# Binding a uroporphyrinogen decarboxylase domain along an exposed backbone edge

This site on a bacterial uroporphyrinogen decarboxylase (URO-D) domain-containing protein mixes exposed backbone with aromatic, aliphatic and charged side chains. A binder has to replace the water around the polar groups while fitting the greasy surfaces between them. All structures and binding outcomes here are computed predictions, with no affinity measurements behind them.

Target sequence: MEPFLRYTQLRGLERAMLDLVEKPDIVDYCLEQIFQLYYRITMGIFDEIGNKVLLTMVAEDLGSQETLLFSPDTIRKFLLPRMKKMMGLAHENGSWVITHSDGAIRDIIPDLIDCGMDVLNPVQWRCKGMDRKLLKQDFGNKICFHGAMDNQYTMPFGTVDQVKQEVIDNIRILGENGGYFLGPCHNLQSITPPENIVAMYETAYENGWY

Starting minibinder, 69 residues: SFFFRPKSLDELRALSIAFLSLEDEDNPVSLVIIRDGDDLYIFLAGNLAKLSPFQKDIIRRVLSIFRRR

Folding the sequences together gives this model.
Amino acid sequence: MEPFLRYTQLRGLERAMLDLVEKPDIVDYCLEQIFQLYYRITMGIFDEIGNKVLLTMVAEDLGSQETLLFSPDTIRKFLLPRMKKMMGLAHENGSWVITHSDGAIRDIIPDLIDCGMDVLNPVQWRCKGMDRKLLKQDFGNKICFHGAMDNQYTMPFGTVDQVKQEVIDNIRILGENGGYFLGPCHNLQSITPPENIVAMYETAYENGWY
Amino acid sequence: SFFFRPKSLDELRALSIAFLSLEDEDNPVSLVIIRDGDDLYIFLAGNLAKLSPFQKDIIRRVLSIFRRR
């Protein structure tokens, strides 16, 4: 569920960003309408199977390779209130929250934790400020981490030995005392060498993650 | 029962979870593997009737890793 991302798909990213400045009340109204639809659907799902849901995804696209896509104040004003409401709904139903946001988002991680994030998805460690060891050191006592198998180079273009080493590194760094959920940062496409995918799981199994 | 529902962060941290999502031919397929102590749970979701050769090969090979004898 990603209300602002849906708004940008309807409006175009550049126009959507201008709308936040020029037409903030209209943006807020549209985000609220999109959110309410997702919230009602999610309530319906929890009514049917709520006691069987382990993880609920609450997401927005907040980062680029180098920085946040919005100022922290914009994120706090337009995005976090609705994310917090959805995270609250998940917690009320006994579910943990996994939050997907690509990129260089370190500066907003404390705010996401305060909203109710339990699992950071993904750890894109090639992005600025997303160092695996520093993230684990600074936030590992409050959240779990997901991903960190690199979709930009390692999975599609790396050697099998590079994949294996990255699994070992991720388990050692992010998995210290538990709290690491192994996986690629994004969906793997069919151009990904099958041997790299298998090596990821073989190495994880051999190193006791399974 | 509560075998999938940790009650605390420490219990959540104790789970080993592996995620894999394979996209091919407009058919996203997810494989999720959860280890809870000695128990292993494998979940596969998507349109399983329309798996591509790529998806079938990966799923078969990954599942063979976790078979115990």
């Amino acid at each position: 569920m990603e209300p602002f991302l849906r708004y940008t798909q309807l409006r175009g990213l550049e126009r959507a960003m201008l709308d936040l400045v020029e037409k903030p009340d209209i943006v807020d109204y549209c985000l609220e309408q999109i959110f309410q639809l997702y919230y009602r659907i999610t309530m319906g799902i929890f009514d049917e199977i709520g006691n069987k849901v382990l993880l609920t995804m609450v997401a927005e696209d907040l980062g680029s390779q180098e920085t946040l896509l919005f100022s922290p104040d914009t994120i706090r004003k337009f995005l976090l209130p609705r994310m917090k409401k959805m995270m609250g709904l998940a917690h009320e139903n006994g579910s943990w929250v996994i939050t997907h946001s690509d990129g260089a988002i370190r500066d907003i991680i404390p705010d996401l934790i305060d909203c109710g994030m339990d699992v950071l998805n993904p750890v894109q460690w090639r992005c600025k400020g997303m160092d695996r060891k520093l993230l684990k050191q600074d936030f590992g006592n409050k959240i779990c981490f997901h991903g960190a198998m690199d979709n930009q180079y390692t999975m599609p273009f790396g050697t099998v030995d590079q994949v294996k080493q990255e699994v070992i590194d991720n388990i050692r760094i992010l998995g210290e005392n538990g709290g690491y959920f192994l996986g690629p940062c994004h969906n793997l496409q069919s151009i990904t060498p099958p041997e790299n995918i298998v090596a990821m799981y073989e190495t994880a199994y051999e190193n006791g993650w399974y | 029962s509560f075998f999938f529902r940790p009650k605390s962060l420490d219990e959540l941290r104790a789970l080993s979870i592996a995620f894999l999502s394979l996209e091919d031919e407009d058919n996203p397929v997810s494989l999720v593997i959860i280890r809870d102590g000695d128990d292993l749970y494998i979940f596969l979701a998507g349109n399983l009737a329309k798996l591509s050769p790529f998806q079938k090969d990966i799923i078969r090979r990954v599942l063979s890793i976790f078979r115990r004898r």

The binder's first strand runs along the target's backbone at L182 and L188. Its opening loop and first helix cover target L54, W96 and F181, and its second helix lies against the target helix bearing I197 and Y201. Each variant changes the incumbent, the best design so far, and is judged against it.

## The first helix and the adjoining strand

L12R, in the binder's first helix, is predicted to weaken binding. The leucine rests against target W96, C144 and F181, whereas the arginine finds no lasting contact. The pose shifts, and binder R5 loses hydrogen bonds to the target backbone. This nonpolar patch probably offers a charged group nothing in exchange for its water.

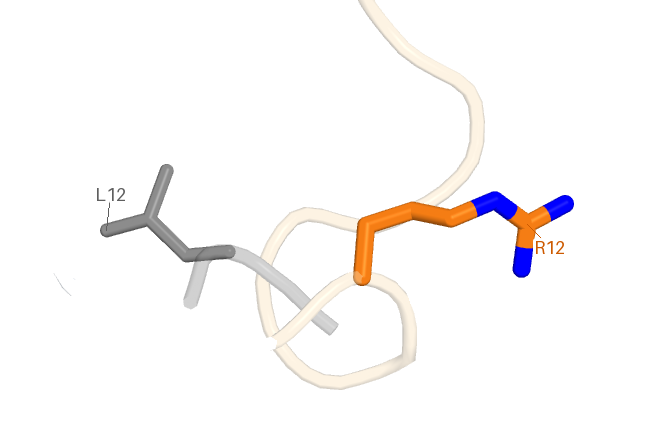
L12R, with the old binder overlaid on the new pose and no target residue near enough to draw; close-ups show old side chains in gray, new ones in orange and target residues in blue. Throughout, dashed lines are the polar contacts of just the one model drawn; a bond that most other predictions lack is treated as absent in the text.

S16I, early in the first strand, is predicted to diminish binding. The serine touches target W209 and hydrogen-bonds to its backbone. Isoleucine cannot make that side-chain bond and lies against target A204 and Y205 instead, in a shifted pose that parts binder P6 from target W96. A small polar group seems to help hold the alignment.

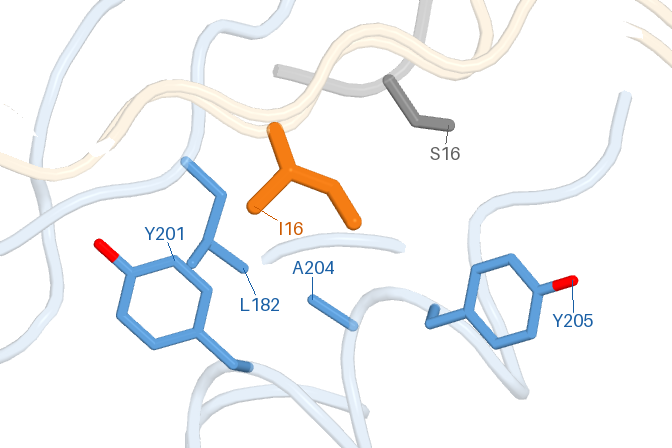
S16I near target L182, Y201, A204 and Y205, with the old binder overlaid on the new pose.

L9K, back in the first helix, is predicted to strengthen binding. The leucine only leans on target K142. Lysine lies against target W96, forms a salt bridge with D118 and hydrogen-bonds to the K142 backbone. Its hydrocarbon stem and charged tip plausibly suit an aromatic ring with an acid nearby. This variant becomes the incumbent.

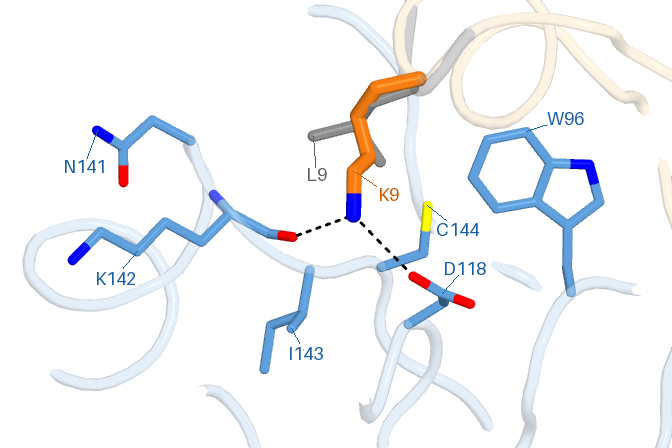
L9K among target W96, D118, K142 and C144.

## The central strand and its flanks

Together, S8T, A18N and S21P are predicted to weaken binding sharply. Binder loop position 8 only grazes target W96 either way. In the strand, N18 keeps alanine's contact with target Y201 but loses Y210. P21 touches target P184 and N187 but lacks serine's backbone hydrogen bond with L188. Proline has no amide hydrogen to donate, making it a likely culprit, though the changes are not separated.

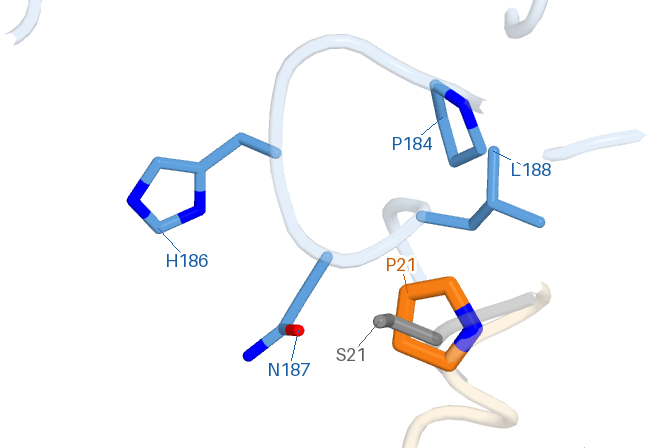
S21P beside target P184, H186, N187 and L188.

With K9I, the first-helix change is predicted to diminish binding. Isoleucine keeps the contact with target W96 but gives up the D118 salt bridge and the bond to the K142 backbone. Since leucine also trails lysine here, the charged tip appears to be what counts.

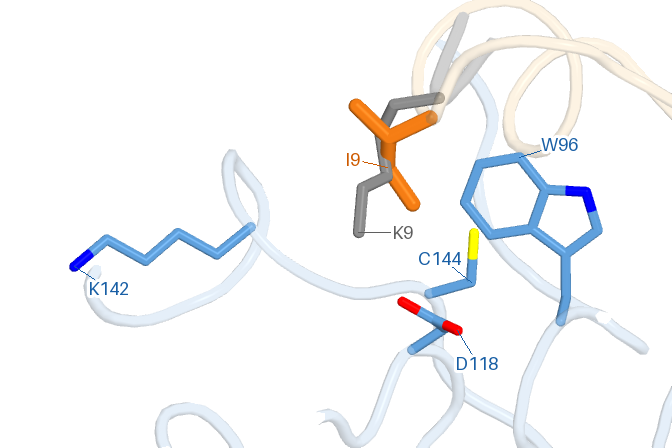
K9I with target W96, D118, K142 and C144.

L20I, in the middle of the strand, is predicted to weaken binding greatly. Leucine touches target Y201, and isoleucine adds P184 and L188, so side-chain contacts do not explain the loss. The backbone of neighboring binder F19 does lose its hydrogen bond to Y201. Branching close to the backbone may disturb how the strand sits.

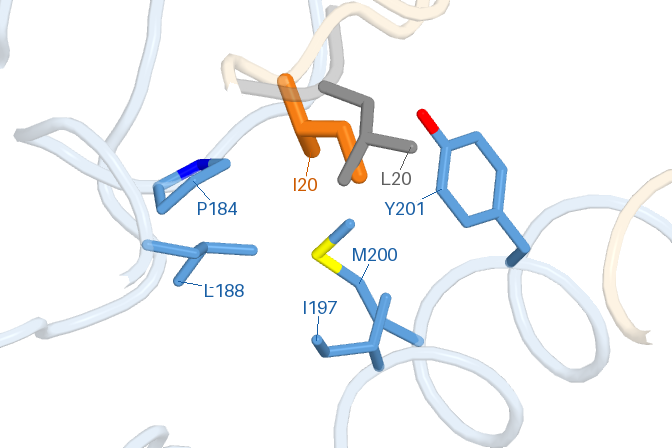
L20I amid target P184, L188, I197, M200 and Y201.

R35K, on the second strand, is predicted to diminish binding. Arginine only brushes target Y210, while lysine settles against it. Elsewhere, binder D24 loses its hydrogen bond to target S190 and binder R68 leaves target Y205. The charge is unchanged, and the local contacts give no clear reason for the result.

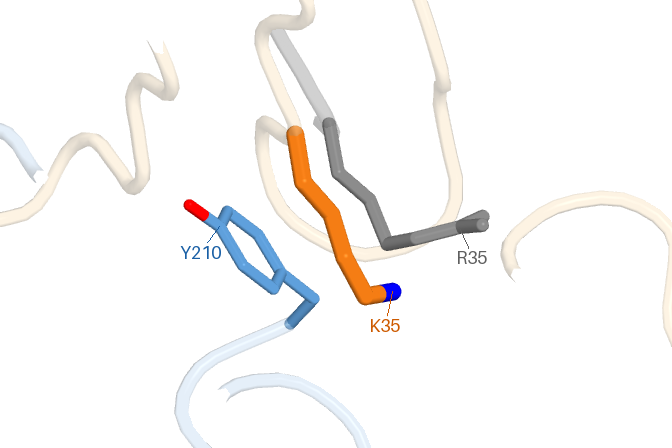
R35K next to target Y210.

In the second helix, F54R is predicted to weaken binding substantially. The phenyl ring covers target Q189, S190, P194 and I197. Arginine hydrogen-bonds to the backbone of S190 and T192 but lets go of Q189 and I197, and binder F19 loses target F181. The new polar bonds apparently cannot replace a broad aromatic surface.

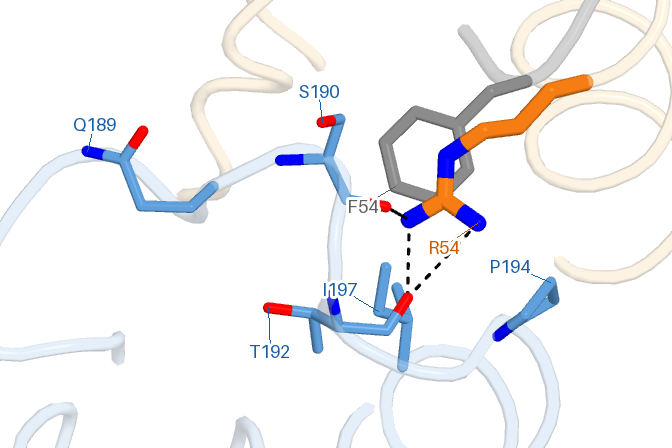
F54R against target Q189, S190, T192, P194 and I197.

## The end loops, the strand and the helices

The combination of R5V, A18N and R69N is predicted to diminish binding greatly. In the opening loop, R5 hydrogen-bonds to the backbone of target G50, V53 and G94, whereas valine keeps only a nonpolar contact with L54. N18 again holds target Y201 and loses Y210. At the binder's C-terminus, N69 hydrogen-bonds to target Y205, which arginine scarcely reaches. No single change can be blamed.

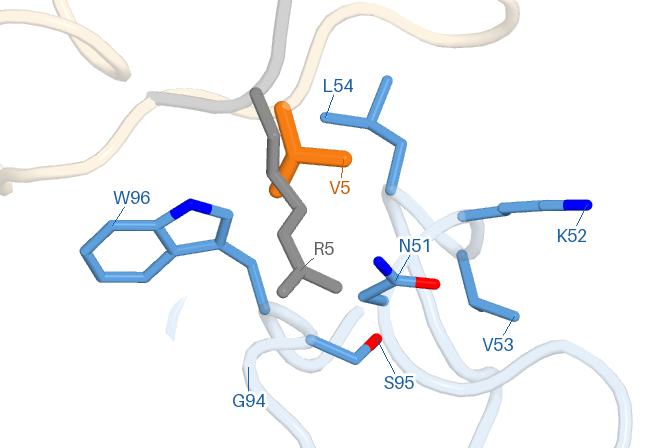
R5V near target N51, K52, V53, L54 and G94.

R13H, L20V and E23L are jointly predicted to weaken binding by a wide margin. In the first helix, histidine keeps the backbone pairing with target G179 and touches C144, but loses arginine's bonds to the G140 and N141 backbone. In the strand, L23 stays paired with target L188 but drops glutamate's contact with Q189. V20 adds target P184 and L188, while the binder F19 backbone loses its bond to Y201. That echoes L20I and fits a penalty for branching, although the other changes may contribute.

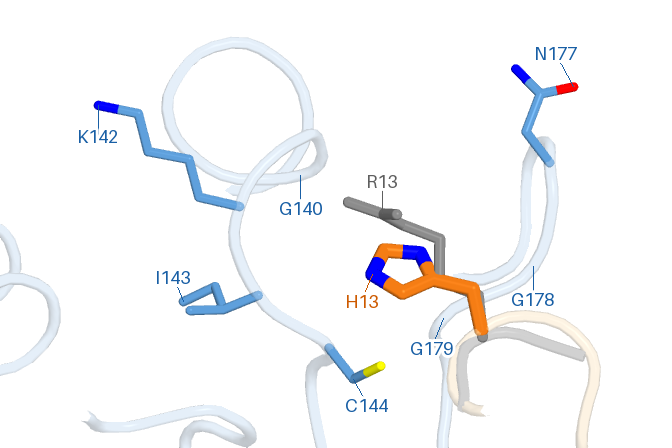
R13H beside target G140, K142, C144, G178 and G179.

Made together, R5V, F19H and R69N are predicted to boost binding. V5 trades arginine's hydrogen bonds for a seat against target K52, V53 and L54, and N69 remains at the fringe of Y205. In the strand, H19 gives up phenylalanine's contact with target F181 but hydrogen-bonds to H146, keeping the backbone bonds to L182 and Y201. Binder S21 also gains a hydrogen bond to target N187.

This variant becomes the incumbent. It differs from the earlier R5V combination only in having F19H in place of A18N. A polar partner for target H146 is an attractive explanation, but the gap could also reflect the absence of N18, and none of the changes is tested alone.

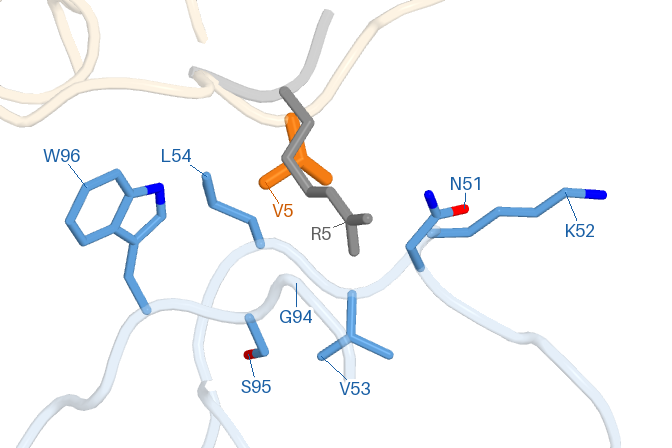
R5V with target K52, V53, L54 and W96.

A18N, S30E and F54W are predicted to leave binding about the same. N18 stays against target Y201 and adds a hydrogen bond to the W209 backbone, so asparagine is tolerable in this company. Position 30, on the second strand, has no lasting target contact as either residue. Tryptophan keeps phenylalanine's contacts with target Q189, S190 and I197, reaches L188 and bonds to the T192 backbone. This fits an aromatic preference at binder position 54, though opposing effects could cancel. The incumbent stays.

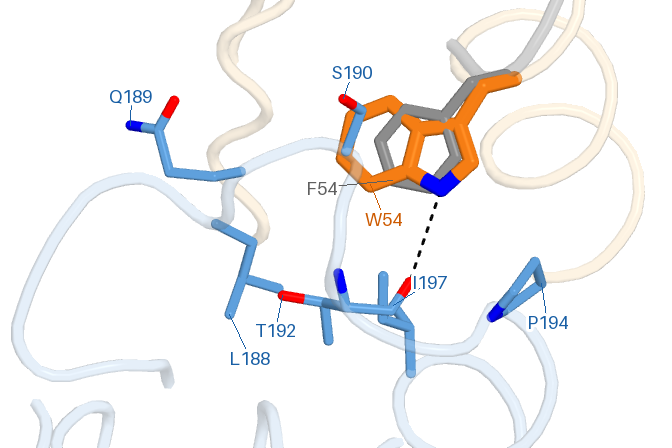
F54W among target L188, Q189, S190, T192 and I197.

F3D, in the opening loop, is predicted to weaken binding. Phenylalanine lies against target L54, whereas aspartate makes no steady contact. Binder F4 moves onto L54, evidently without making up the loss. A carboxylate is probably a poor cover for this greasy spot.

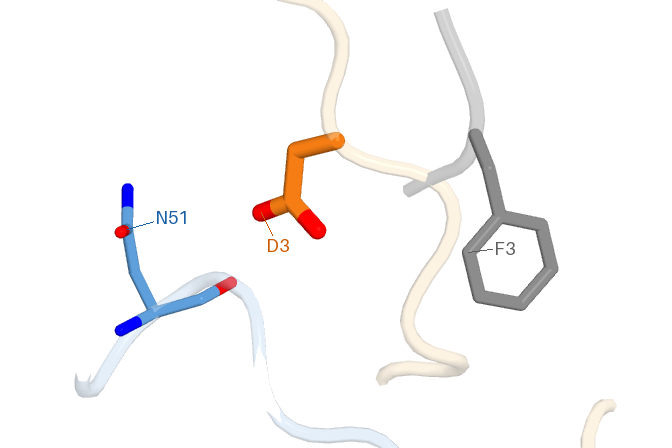
F3D near target N51, with the old binder overlaid on the new pose.

## The strand and helices in combination

I17V, I58L and R61K are predicted to diminish binding severely. In the incumbent, strand residue I17 touches target F181 and pairs with the L182 backbone. On the second helix, I58 meets target P194 and I197, and R61 meets V198. The variant has no reliably modelled placement, so its contacts cannot be read. These conservative changes may together spoil a close fit.

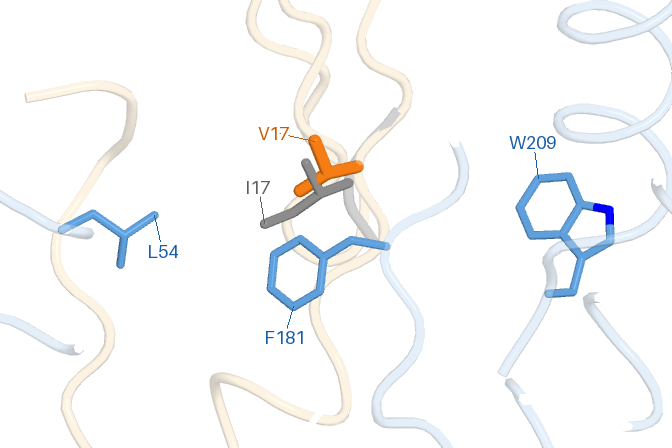
I17V with target L54, F181 and W209.

The set K9N, R13E and S16G is predicted to weaken binding drastically, and its pose is too uncertain to interpret. Asparagine cannot reproduce the salt bridge from binder K9 to target D118. Glutamate would relieve the like-charge proximity of binder R13 to target K136, but cannot donate arginine's bond to the G140 backbone. Glycine removes the hydroxyl of S16, which in this incumbent bonds to the target Y210 backbone. Any of these losses could matter.

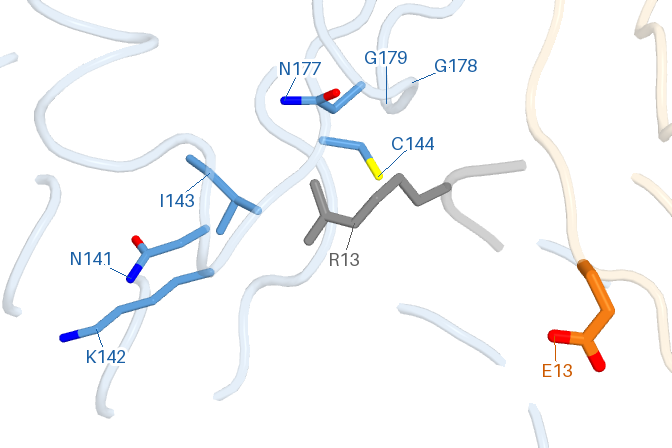
R13E near target N141, K142, G178 and G179, with the variant overlaid on the incumbent's pose.

For L12R, I17L and S21H, the combined change is predicted to diminish binding greatly, again without a trustworthy pose. Binder L12 had covered target W96, C144 and F181, I17 had touched F181, and S21 had hydrogen-bonded to N187. L12R is unfavorable alone and probably contributes, but the share of the strand changes is unknown.

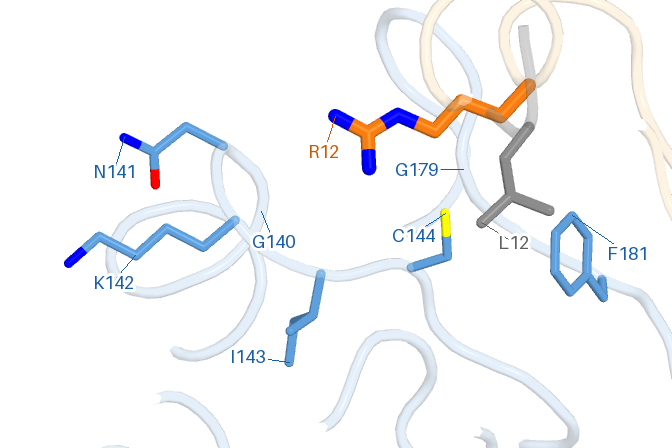
L12R by target K142, C144, G179 and F181, with the variant overlaid on the incumbent's pose.

## What this target asks of a binder

The best design carries R5V, L9K, F19H and R69N. It is predicted to bind far more strongly than the starting design, with a confidently modelled interface.

Final sequence: SFFFVPKSKDELRALSIAHLSLEDEDNPVSLVIIRDGDDLYIFLAGNLAKLSPFQKDIIRRVLSIFRRN

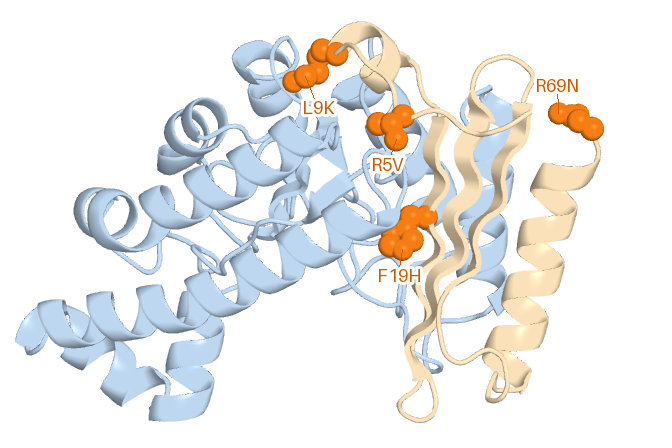
The final complex, with the target in pale blue, the binder in pale orange and side chains that differ from the start as orange spheres.

The predictions favor a binder strand, spanning positions 17 to 23, that pairs with the backbone of target L182 and L188 and hydrogen-bonds to Y201. Along it they favor serine at 16 and leucine at 20. Histidine at 19, facing target H146, and valine at 5, against target L54, are supported only as part of a combination.

On one flank, the predictions favor lysine at binder position 9 to reach target D118 across W96, leucine at 12 for the W96, C144 and F181 patch, and phenylalanine at 3 over L54. On the other, they favor an aromatic ring at binder position 54 against target I197. Binder I58, V62, I65 and F66 continue that nonpolar face along the target helix, and arginine is preferred to lysine at 35.

The predictions argue against charge at binder positions 3, 12 and 54, a purely nonpolar side chain at 9, isoleucine at 16, branching near the backbone at 20 and, less certainly, proline at 21. Extra contacts alone are a poor guide here, since several variants gain them while their predicted binding weakens.